# Designing a minibinder against a TlpA family disulfide reductase

A tryptophan stands just ahead of the paired cysteines in the target, a TlpA family protein disulfide reductase from Bacteroidota. With a second tryptophan and several neighboring loops, it formed the site addressed by a 72-residue minibinder. All structures and changes in binding described here were predicted by computation, and none was measured.

Target sequence: MTDVKFLLIACTLITFGCSTPEAEHELLTGETRFNEPVPVFSKVTLSGETLTEADLKGKVTLVNFWATWCGPCIIETPDFVALQEEWKDRPFQIIGVSMDETGFEAVQPFVNDFMVNYPQILDEGPLADGFGGVWALPTTFLVDGDGQVQSSFLGLFPMEKRRDYLDKLVKELES

Starting binder: QIIKEEIEKGKVKFVMFYDKEDGSYYVAVIDDRASFKAKTYEEAIERAKKVADEFDKDTPNKELKIKTFEIQ

Computed backbone of the complex, before any changes:
């Protein structure tokens, strides 16, 4: 009895190493780790709903800062659309934050053309600052189920290299 | 007349154009992985430095290099 419990505890310690963020993987170019609460916000979405930071609790969220004039933002959008559709019944979401100065007038045609299936809000200046600053587009923040920003990704989102890690985080929230 | 600038810091290279229609500088990393708009030349250069430092953490004592072209 005692020896078996001790061995199970040792296996649990090994599991900690397997369940940690990809700390043993090198950070990707443009990737930054930190642990900060998502900023407080209240924004009306393109579809007319109100979205707040409280709506991120209990889900893994990718907060994607983008603009319609941003070539690499356009390039990565189909990957986000596909992921959102595939994980639509999981505790996962993508939120687009447009930095287009003309606001939803610019965003709506793009959403229609690319069949974007996740909420869109406008930065309007203060939201990017609340995340610690957005220096170039795209910039994507990974927010965990507790509302903590774990990582930022400057430039194209590294879907192939981070999908398994996102899946792990989402699985931790599933019952 | 279109003024093109190439900006380099460490391993990171940018192209910059002034967009007269919206009064801003469009700046893109040469490998097309990121871009931004800035309202002033000074902002464009400062943000390019920040972006370069995020994309290249290995090169010490990086010097900013700027080369200006007239294309038209």
């Amino acid at each position: 009895m005692t020896d078996v419990k001790f061995l199970l505890i040792a296996c649990t310690l090994i599991t900690f190493g397997c369940s940690t963020p990809e700390a043993e993987h090198e950070l990707l170019t443009g990737e930054t780790r930190f642990n900060e609460p998502v900023p407080v916000f209240s924004k009306v979405t393109l579809s007319g709903e109100t979205l707040t930071e409280a709506d991120l609790k209990g889900k893994v969220t990718l907060v994607n800062f983008w603009a319609t004039w941003c070539g690499p933002c356009i390039i990565e959008t189909p990957d986000f659309v596909a992921l959102q559709e595939e994980w639509k019944d999981r505790p996962f979401q993508i939120i687009g934050v447009s930095m287009d100065e003309t606001g939803f007038e610019a965003v709506q045609p793009f959403v229609n053309d690319f069949m974007v299936n996740y909420p869109q809000i406008l930065d309007e200046g203060p939201l990017a600052d609340g995340f610690g600053g957005v220096w170039a587009l795209p910039t994507t923040f990974l927010v965990d189920g507790d509302g903590q920003v774990q990582s930022s990704f400057l430039g194209l989102f590294p879907m192939e290299k981070r999908r398994d890690y996102l899946d792990k985080l989402v699985k931790e929230l599933e019952s | 007349q279109i003024i093109k600038e190439e900006i380099e810091k460490g391993k990171v290279k940018f192209v910059m154009f002034y967009d007269k229609e919206d009064g801003s500088y469009y700046v893109a990393v040469i490998d097309d992985r990121a871009s931004f708009k800035a309202k002033t030349y000074e902002e464009a250069i400062e943000r390019a430095k920040k972006v370069a430092d995020e994309f290249d953490k290995d090169t010490p004592n990086k010097e900013l290099k700027i080369k200006t072209f007239e294309i038209q």

In the starting model, the binder paired its backbone with the target's L137 and L156. Its strands lay against the target's W69, and its helix against the target's W135 and L154. Each trial altered the running best, initially this design. Substitutions always refer to the binder, and target residues are identified as such.

## Trial 1. S24A+K62H+E70G

S24 and E70 sat in strands and K62 in a loop, none in steady contact with the target. In simulations of the complex, the variant was predicted to bind less favorably than the running best. The new residues were equally uninvolved, so contacts did not explain the loss.

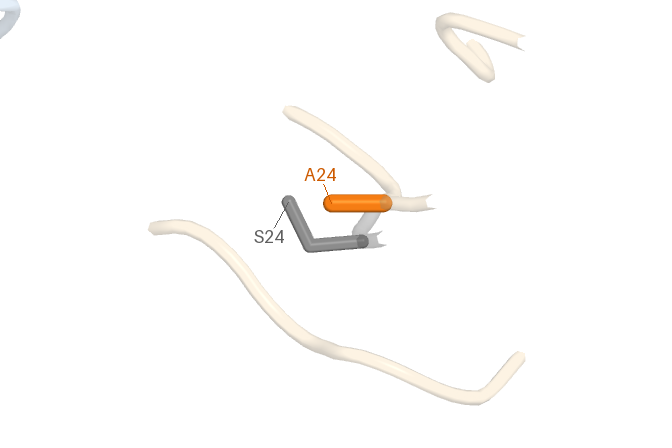
The site of S24A, with no target residue near enough to draw; close-ups show old side chains in gray, new ones in orange and target residues in blue. In every panel, a dashed line is a polar contact in that particular model; the text follows the consensus of the predictions, so the two can differ.

## Trial 2. D32N+S35A+F69I

Loop residue D32 grazed the target's P72, I75 and L156, while strand residue S35 made a backbone hydrogen bond with the target's L137. F69, in another strand, had no lasting contact. With these substitutions, predicted binding went up, and all three were carried forward.

A35 kept the backbone bond and added packing against the target's P72, while N32 still touched only lightly and I69 stayed uninvolved. Shedding a hydroxyl and a charge beside nonpolar residues may have helped, although no substitution was isolated.

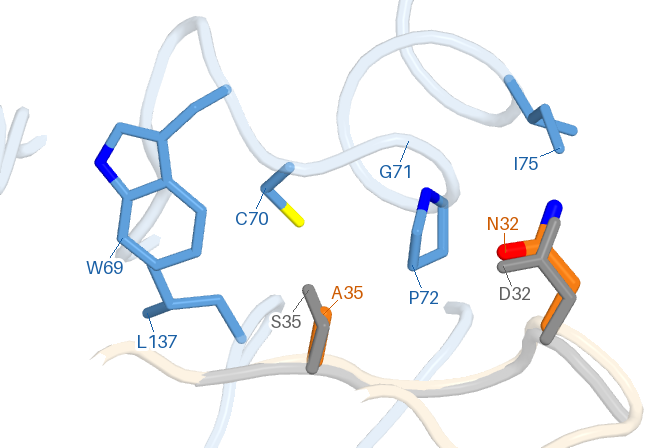
S35A and D32N with the target's W69, P72, I75 and L137.

## Trial 3. Y26F+K37E+E54Q

Strand residues Y26 and K37 rested on the target's W69, and K37 now also formed a salt bridge with the target's E101. In the helix, E54 lay against the target's L154. Upon substitution, the complex was predicted to form less readily.

All three positions kept their packing, but E37 placed a negative charge near the target's E101. Exchanging attraction for repulsion was the likeliest cause.

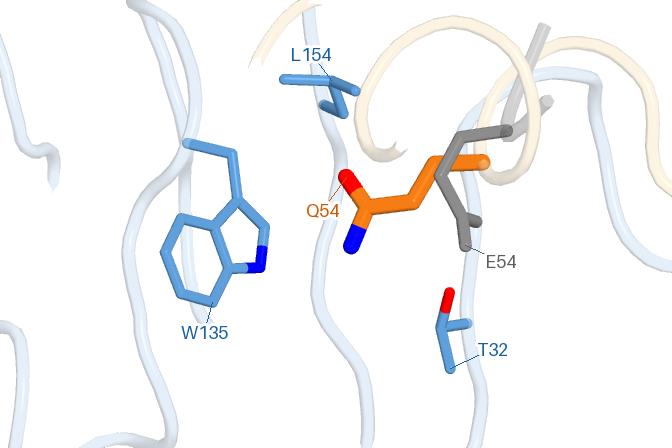
E54Q with the target's T32, W135 and L154.

## Trial 4. Y26V+R33E+A34Y

Y26 leaned on the target's W69. In the loop, R33 packed against the target's L156 and paired with its backbone, while A34 brushed the target's P72, A136, L137 and G155. In silico, these substitutions lowered the predicted affinity sharply.

No reliable binding arrangement emerged. Tyrosine may have been too large for a position between the backbone pairings, but the other changes could have contributed.

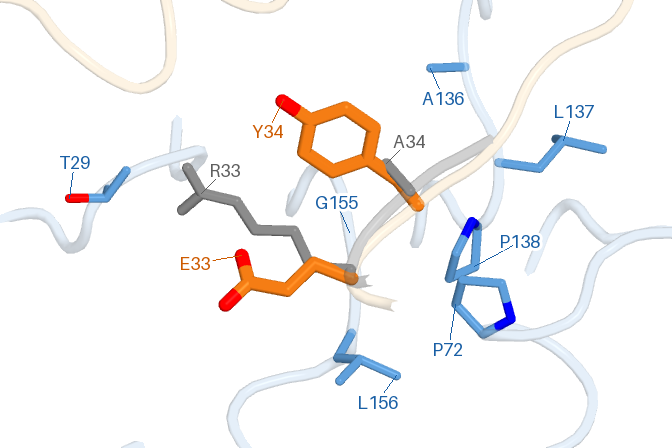
R33E and A34Y with the target's T29, P72, L137 and L156.

## Trial 5. N32L+K50W+F55L

N32 lightly touched the target's P72, I75 and L156. From the helix, K50 met the target's W135, and F55 covered the target's T29, G30 and L154. In this variant, the modelled interaction was weakened.

W50 still packed on the target's W135, now joined by R47. However, L55 lost the target's G30, L32 lost the target's I75, and R33 stopped packing on the target's L156. The more hydrophobic side chains apparently fitted no better.

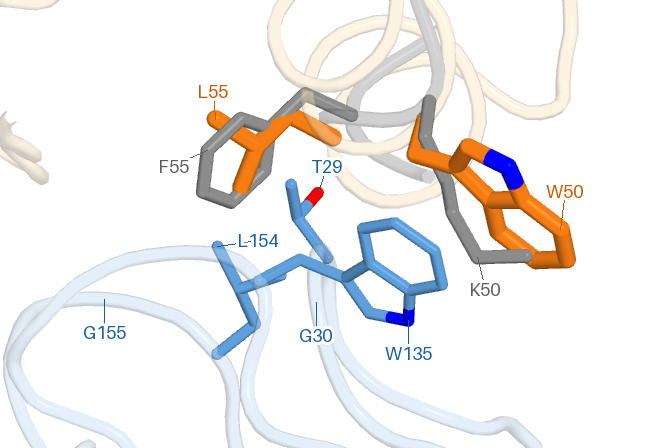
F55L and K50W with the target's T29, G30, W135 and L154.

## Trial 6. R33K+K37R+R47Q

R33 lay on the target's L156 and K37 on the target's W69 and E101, while helix residue R47 hydrogen-bonded to the backbone of the target's W135. For this variant, the interface was computed to bind worse.

R37 retained the salt bridge and Q47 the hydrogen bond, and both added packing. K33 kept its backbone pairing but lost side-chain contact with the target's L156, a possible cost of giving up arginine.

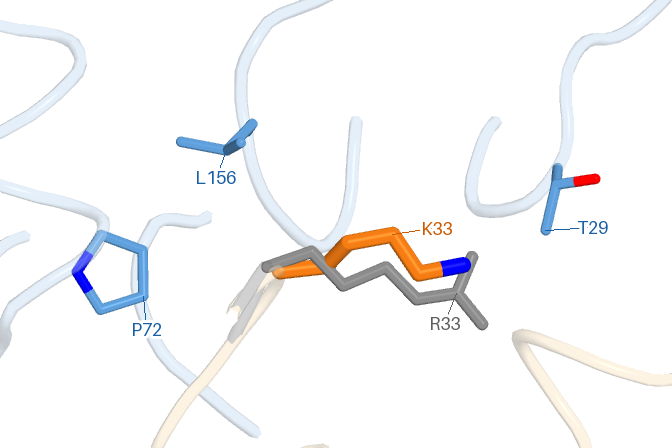
R33K with the target's T29, P72 and L156.

## Trial 7. E5F+E21K+I30S

Strand residue E5 and loop residues E21 and I30 had no persistent target contacts. In simulations, the variant was predicted to bind about as favorably as the running best. The replacements made no steady contacts either, probably explaining the tolerance, and were not kept.

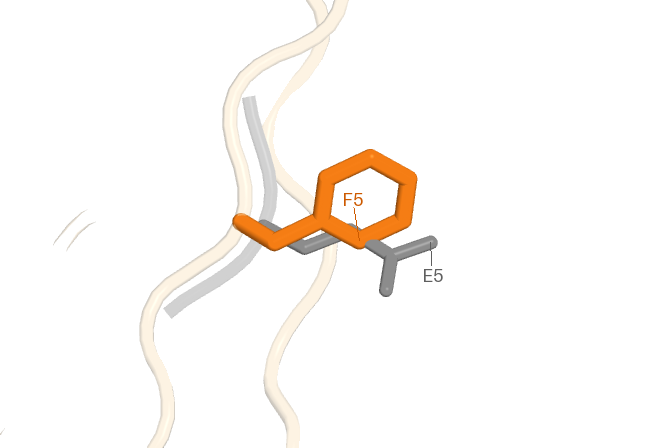
The site of E5F, with no target residue near enough to draw.

## Trial 8. F36D+K37H+R47W

Strand residue F36 packed against the target's A136, K37 engaged the target's W69 and E101, and R47 bonded to the target's W135 backbone. With these substitutions, predicted binding fell steeply.

The complex could not be modelled with confidence. Putting a charge on a nonpolar contact while disturbing a salt bridge and a hydrogen bond probably removed too much support.

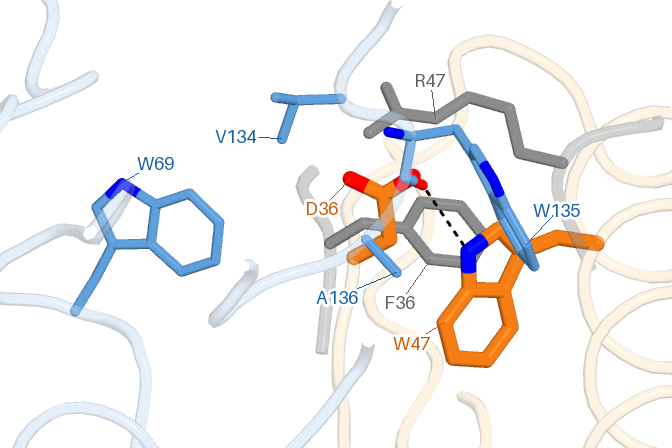
R47W and F36D with the target's W69, V134, W135 and A136.

## Trial 9. R33I+A35L+R47W

R33 and A35 made the backbone pairings, with A35 also tucked against the target's P72, and R47 reached the target's W135 backbone. Upon substitution, the complex was predicted to form far less readily.

Again, no dependable placement was found. Leucine may have crowded the target's P72, although both arginines were lost as well.

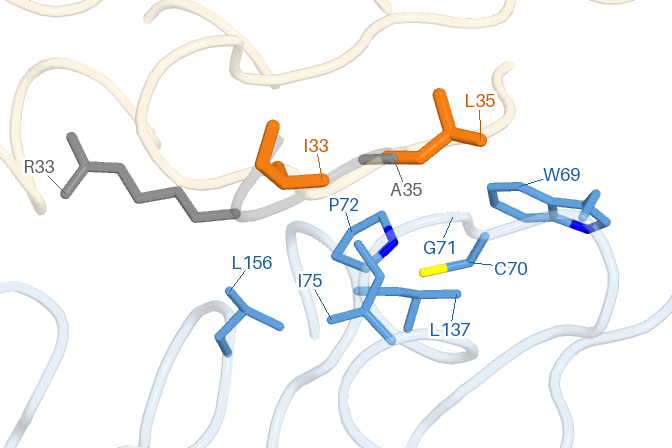
R33I and A35L, laid onto the earlier design's pose, with the target's P72, L137 and L156.

## Trial 10. F14L+K20P+S24A

Strand residues F14 and S24 and loop residue K20 made no steady contact with the target. In silico, the substitutions left the expected affinity about unchanged, and they were not retained. No contacts appeared, and the result suggested that S24A alone had not caused the loss in trial 1.

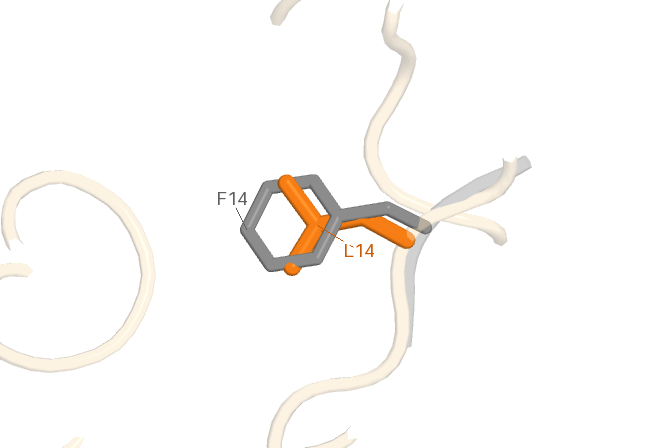
The site of F14L, with no target residue near enough to draw.

## Trial 11. Y26R+R33E+R47V

Y26, R33 and R47 contacted the target's W69, L156 and W135, respectively. In this variant, the predicted interaction was weakened.

R26 traded ring packing for a hydrogen bond to the target's W69 backbone, while V47 traded its hydrogen bond for packing. E33 kept only the backbone pairing. A new hydrogen bond from K57 to the target's T32 apparently did not compensate.

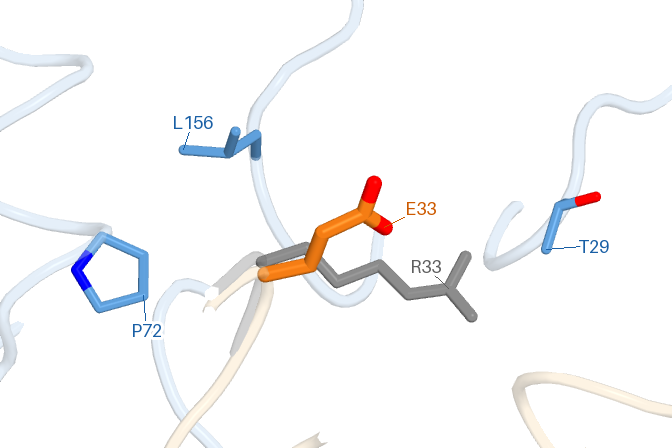
R33E with the target's T29, P72 and L156.

## Trial 12. A34I+F36Y+R47D

A34 skimmed the target's loops, F36 rested on the target's A136, and R47 bonded to the target's W135 backbone. For this variant, the modelled interface bound much worse.

I34 packed on the target's L154 and G155, and Y36 retained the old contact, but D47 scarcely reached the target's W135. Aspartate is short and cannot donate a side-chain hydrogen bond to a backbone carbonyl, which may have mattered alongside the added bulk at position 34.

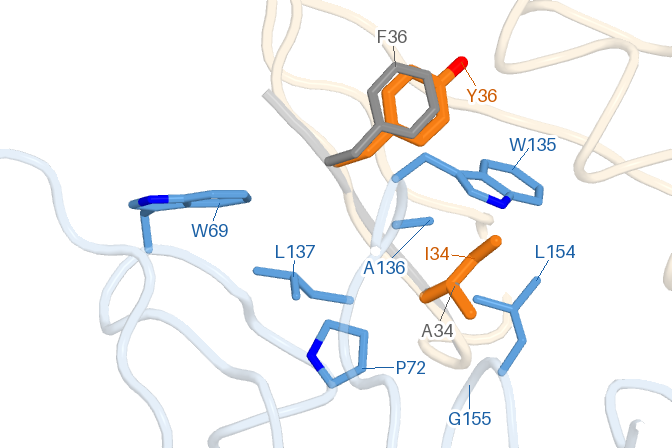
A34I and F36Y with the target's A136, L137, L154 and G155.

## Trial 13. K20P+N32P+F55L

K20 had no steady contact, N32 grazed the target near P72, and F55 covered the target's T29, G30 and L154. In simulations, the variant was computed to bind about as favorably as the running best, which stayed in place.

L55 retained only the target's L154, which E54 no longer touched. P32 met the target's G155 and R33 gained the target's P72, perhaps offsetting those losses.

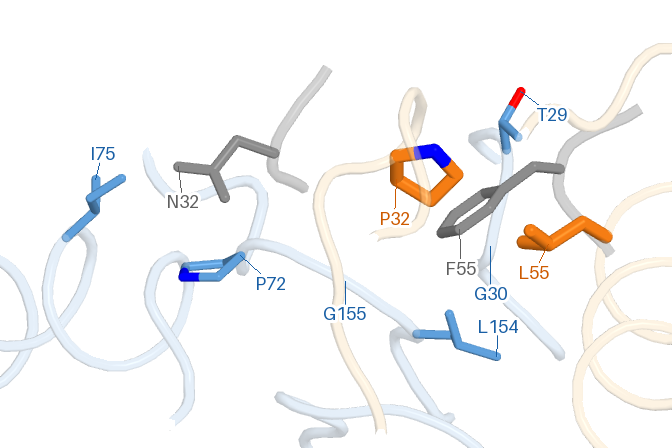
F55L and N32P with the target's T29, G30, P72, L154 and G155.

## Trial 14. V29T+E54A+T59A

E54 lay against the target's L154, whereas strand residue V29 and loop residue T59 had no lasting contacts. With these substitutions, predicted binding rose, and all three were carried forward.

A54 made a backbone hydrogen bond with the target's G30. R33 gave up packing on the target's L156 and hydrogen-bonded to the side chain and backbone of the target's T29. V51 left the target's W135, and F55 left the target's T29. Removing the glutamate may have let this target loop settle closer, although the other two substitutions, still without contacts, could have acted indirectly.

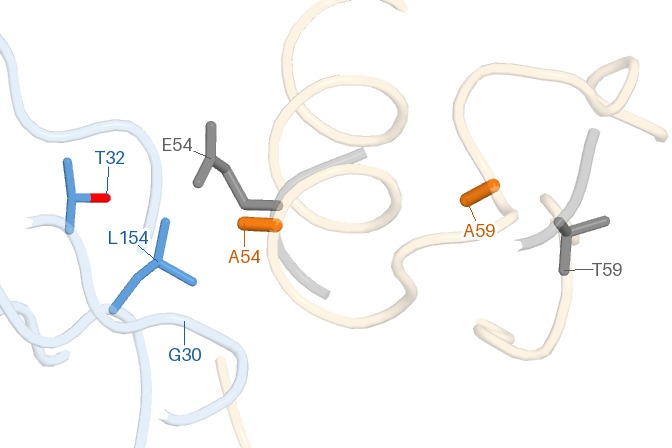
E54A and T59A with the target's G30, T32 and L154.

## Trial 15. R33L+A35F+R47I

R33 now held the target's T29, A35 sat against the target's P72, and R47 bonded to the target's W135 backbone. Upon substitution, the complex was predicted to form much less readily.

The backbone pairings survived, and F35 spread across the target's W69, C70 and P72. L33 and I47 packed on the target's L156 and W135, but neither could supply arginine's side-chain hydrogen bonds. That loss, or crowding by F35, probably outweighed the added packing.

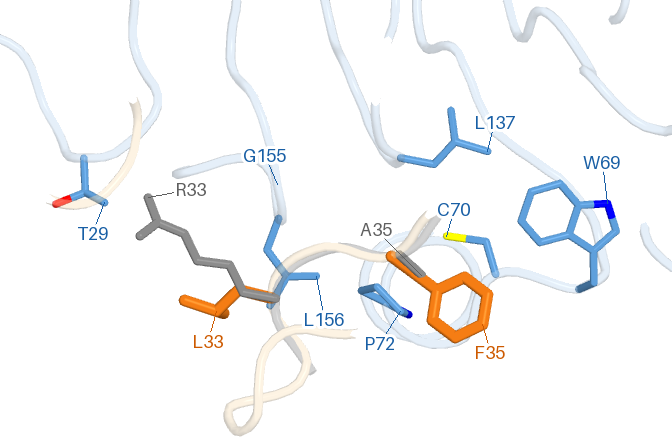
R33L and A35F with the target's T29, W69, C70, P72 and L156.

## Trial 16. Y26F+A34I+A54G

Y26 rested on the target's W69, A34 touched the target only lightly, and A54 paired with the target's G30. In silico, these substitutions were expected to lower affinity.

F26 kept its packing and I34 reached the target's L154, but G54 lost steady contact and R33 lost its hydrogen bonds to the target's T29. Glycine may have loosened the helix, or isoleucine may have shifted the loop.

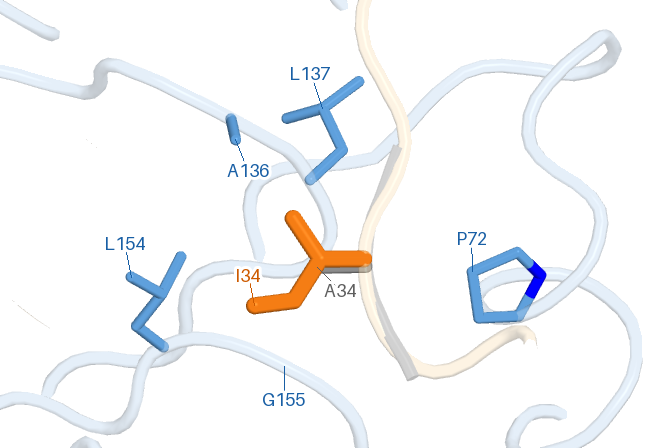
A34I with the target's P72, A136, L137, L154 and G155.

## The best design and what the target favors

The best design came from trial 14 and carried V29T+D32N+S35A+E54A+T59A+F69I. It was predicted to bind better than the starting design, with a confidently modelled interface.

Final binder: QIIKEEIEKGKVKFVMFYDKEDGSYYVATIDNRAAFKAKTYEEAIERAKKVADAFDKDAPNKELKIKTIEIQ

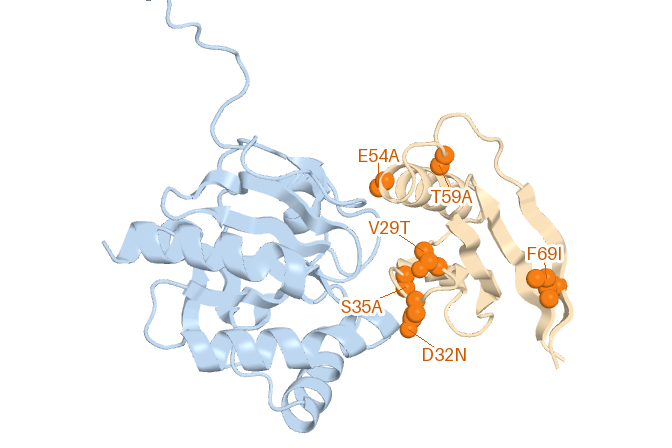
The final complex, with the target in pale blue, the binder in pale orange and side chains that differ from the start as orange spheres.

Because substitutions came in groups, preferences at single positions remain inferences. The predictions favored backbone pairing from binder positions 33, 35 and 54 to the target's L156, L137 and G30, with alanine at 34, 35 and 54. They favored arginine at 33 and 47, donating hydrogen bonds to the target's T29 and W135, and a positive charge at 37 facing the target's E101. Around these, Y26 and K37 packed on the target's W69, F36 on its A136, K50 on its W135, and V51 and F55 on its L154, with leucine apparently tolerable at 55.

The predictions argued against bulk at 34 or 35, acidic residues at 36, 37 or 47, glycine at 54, and trading either arginine for hydrophobic packing.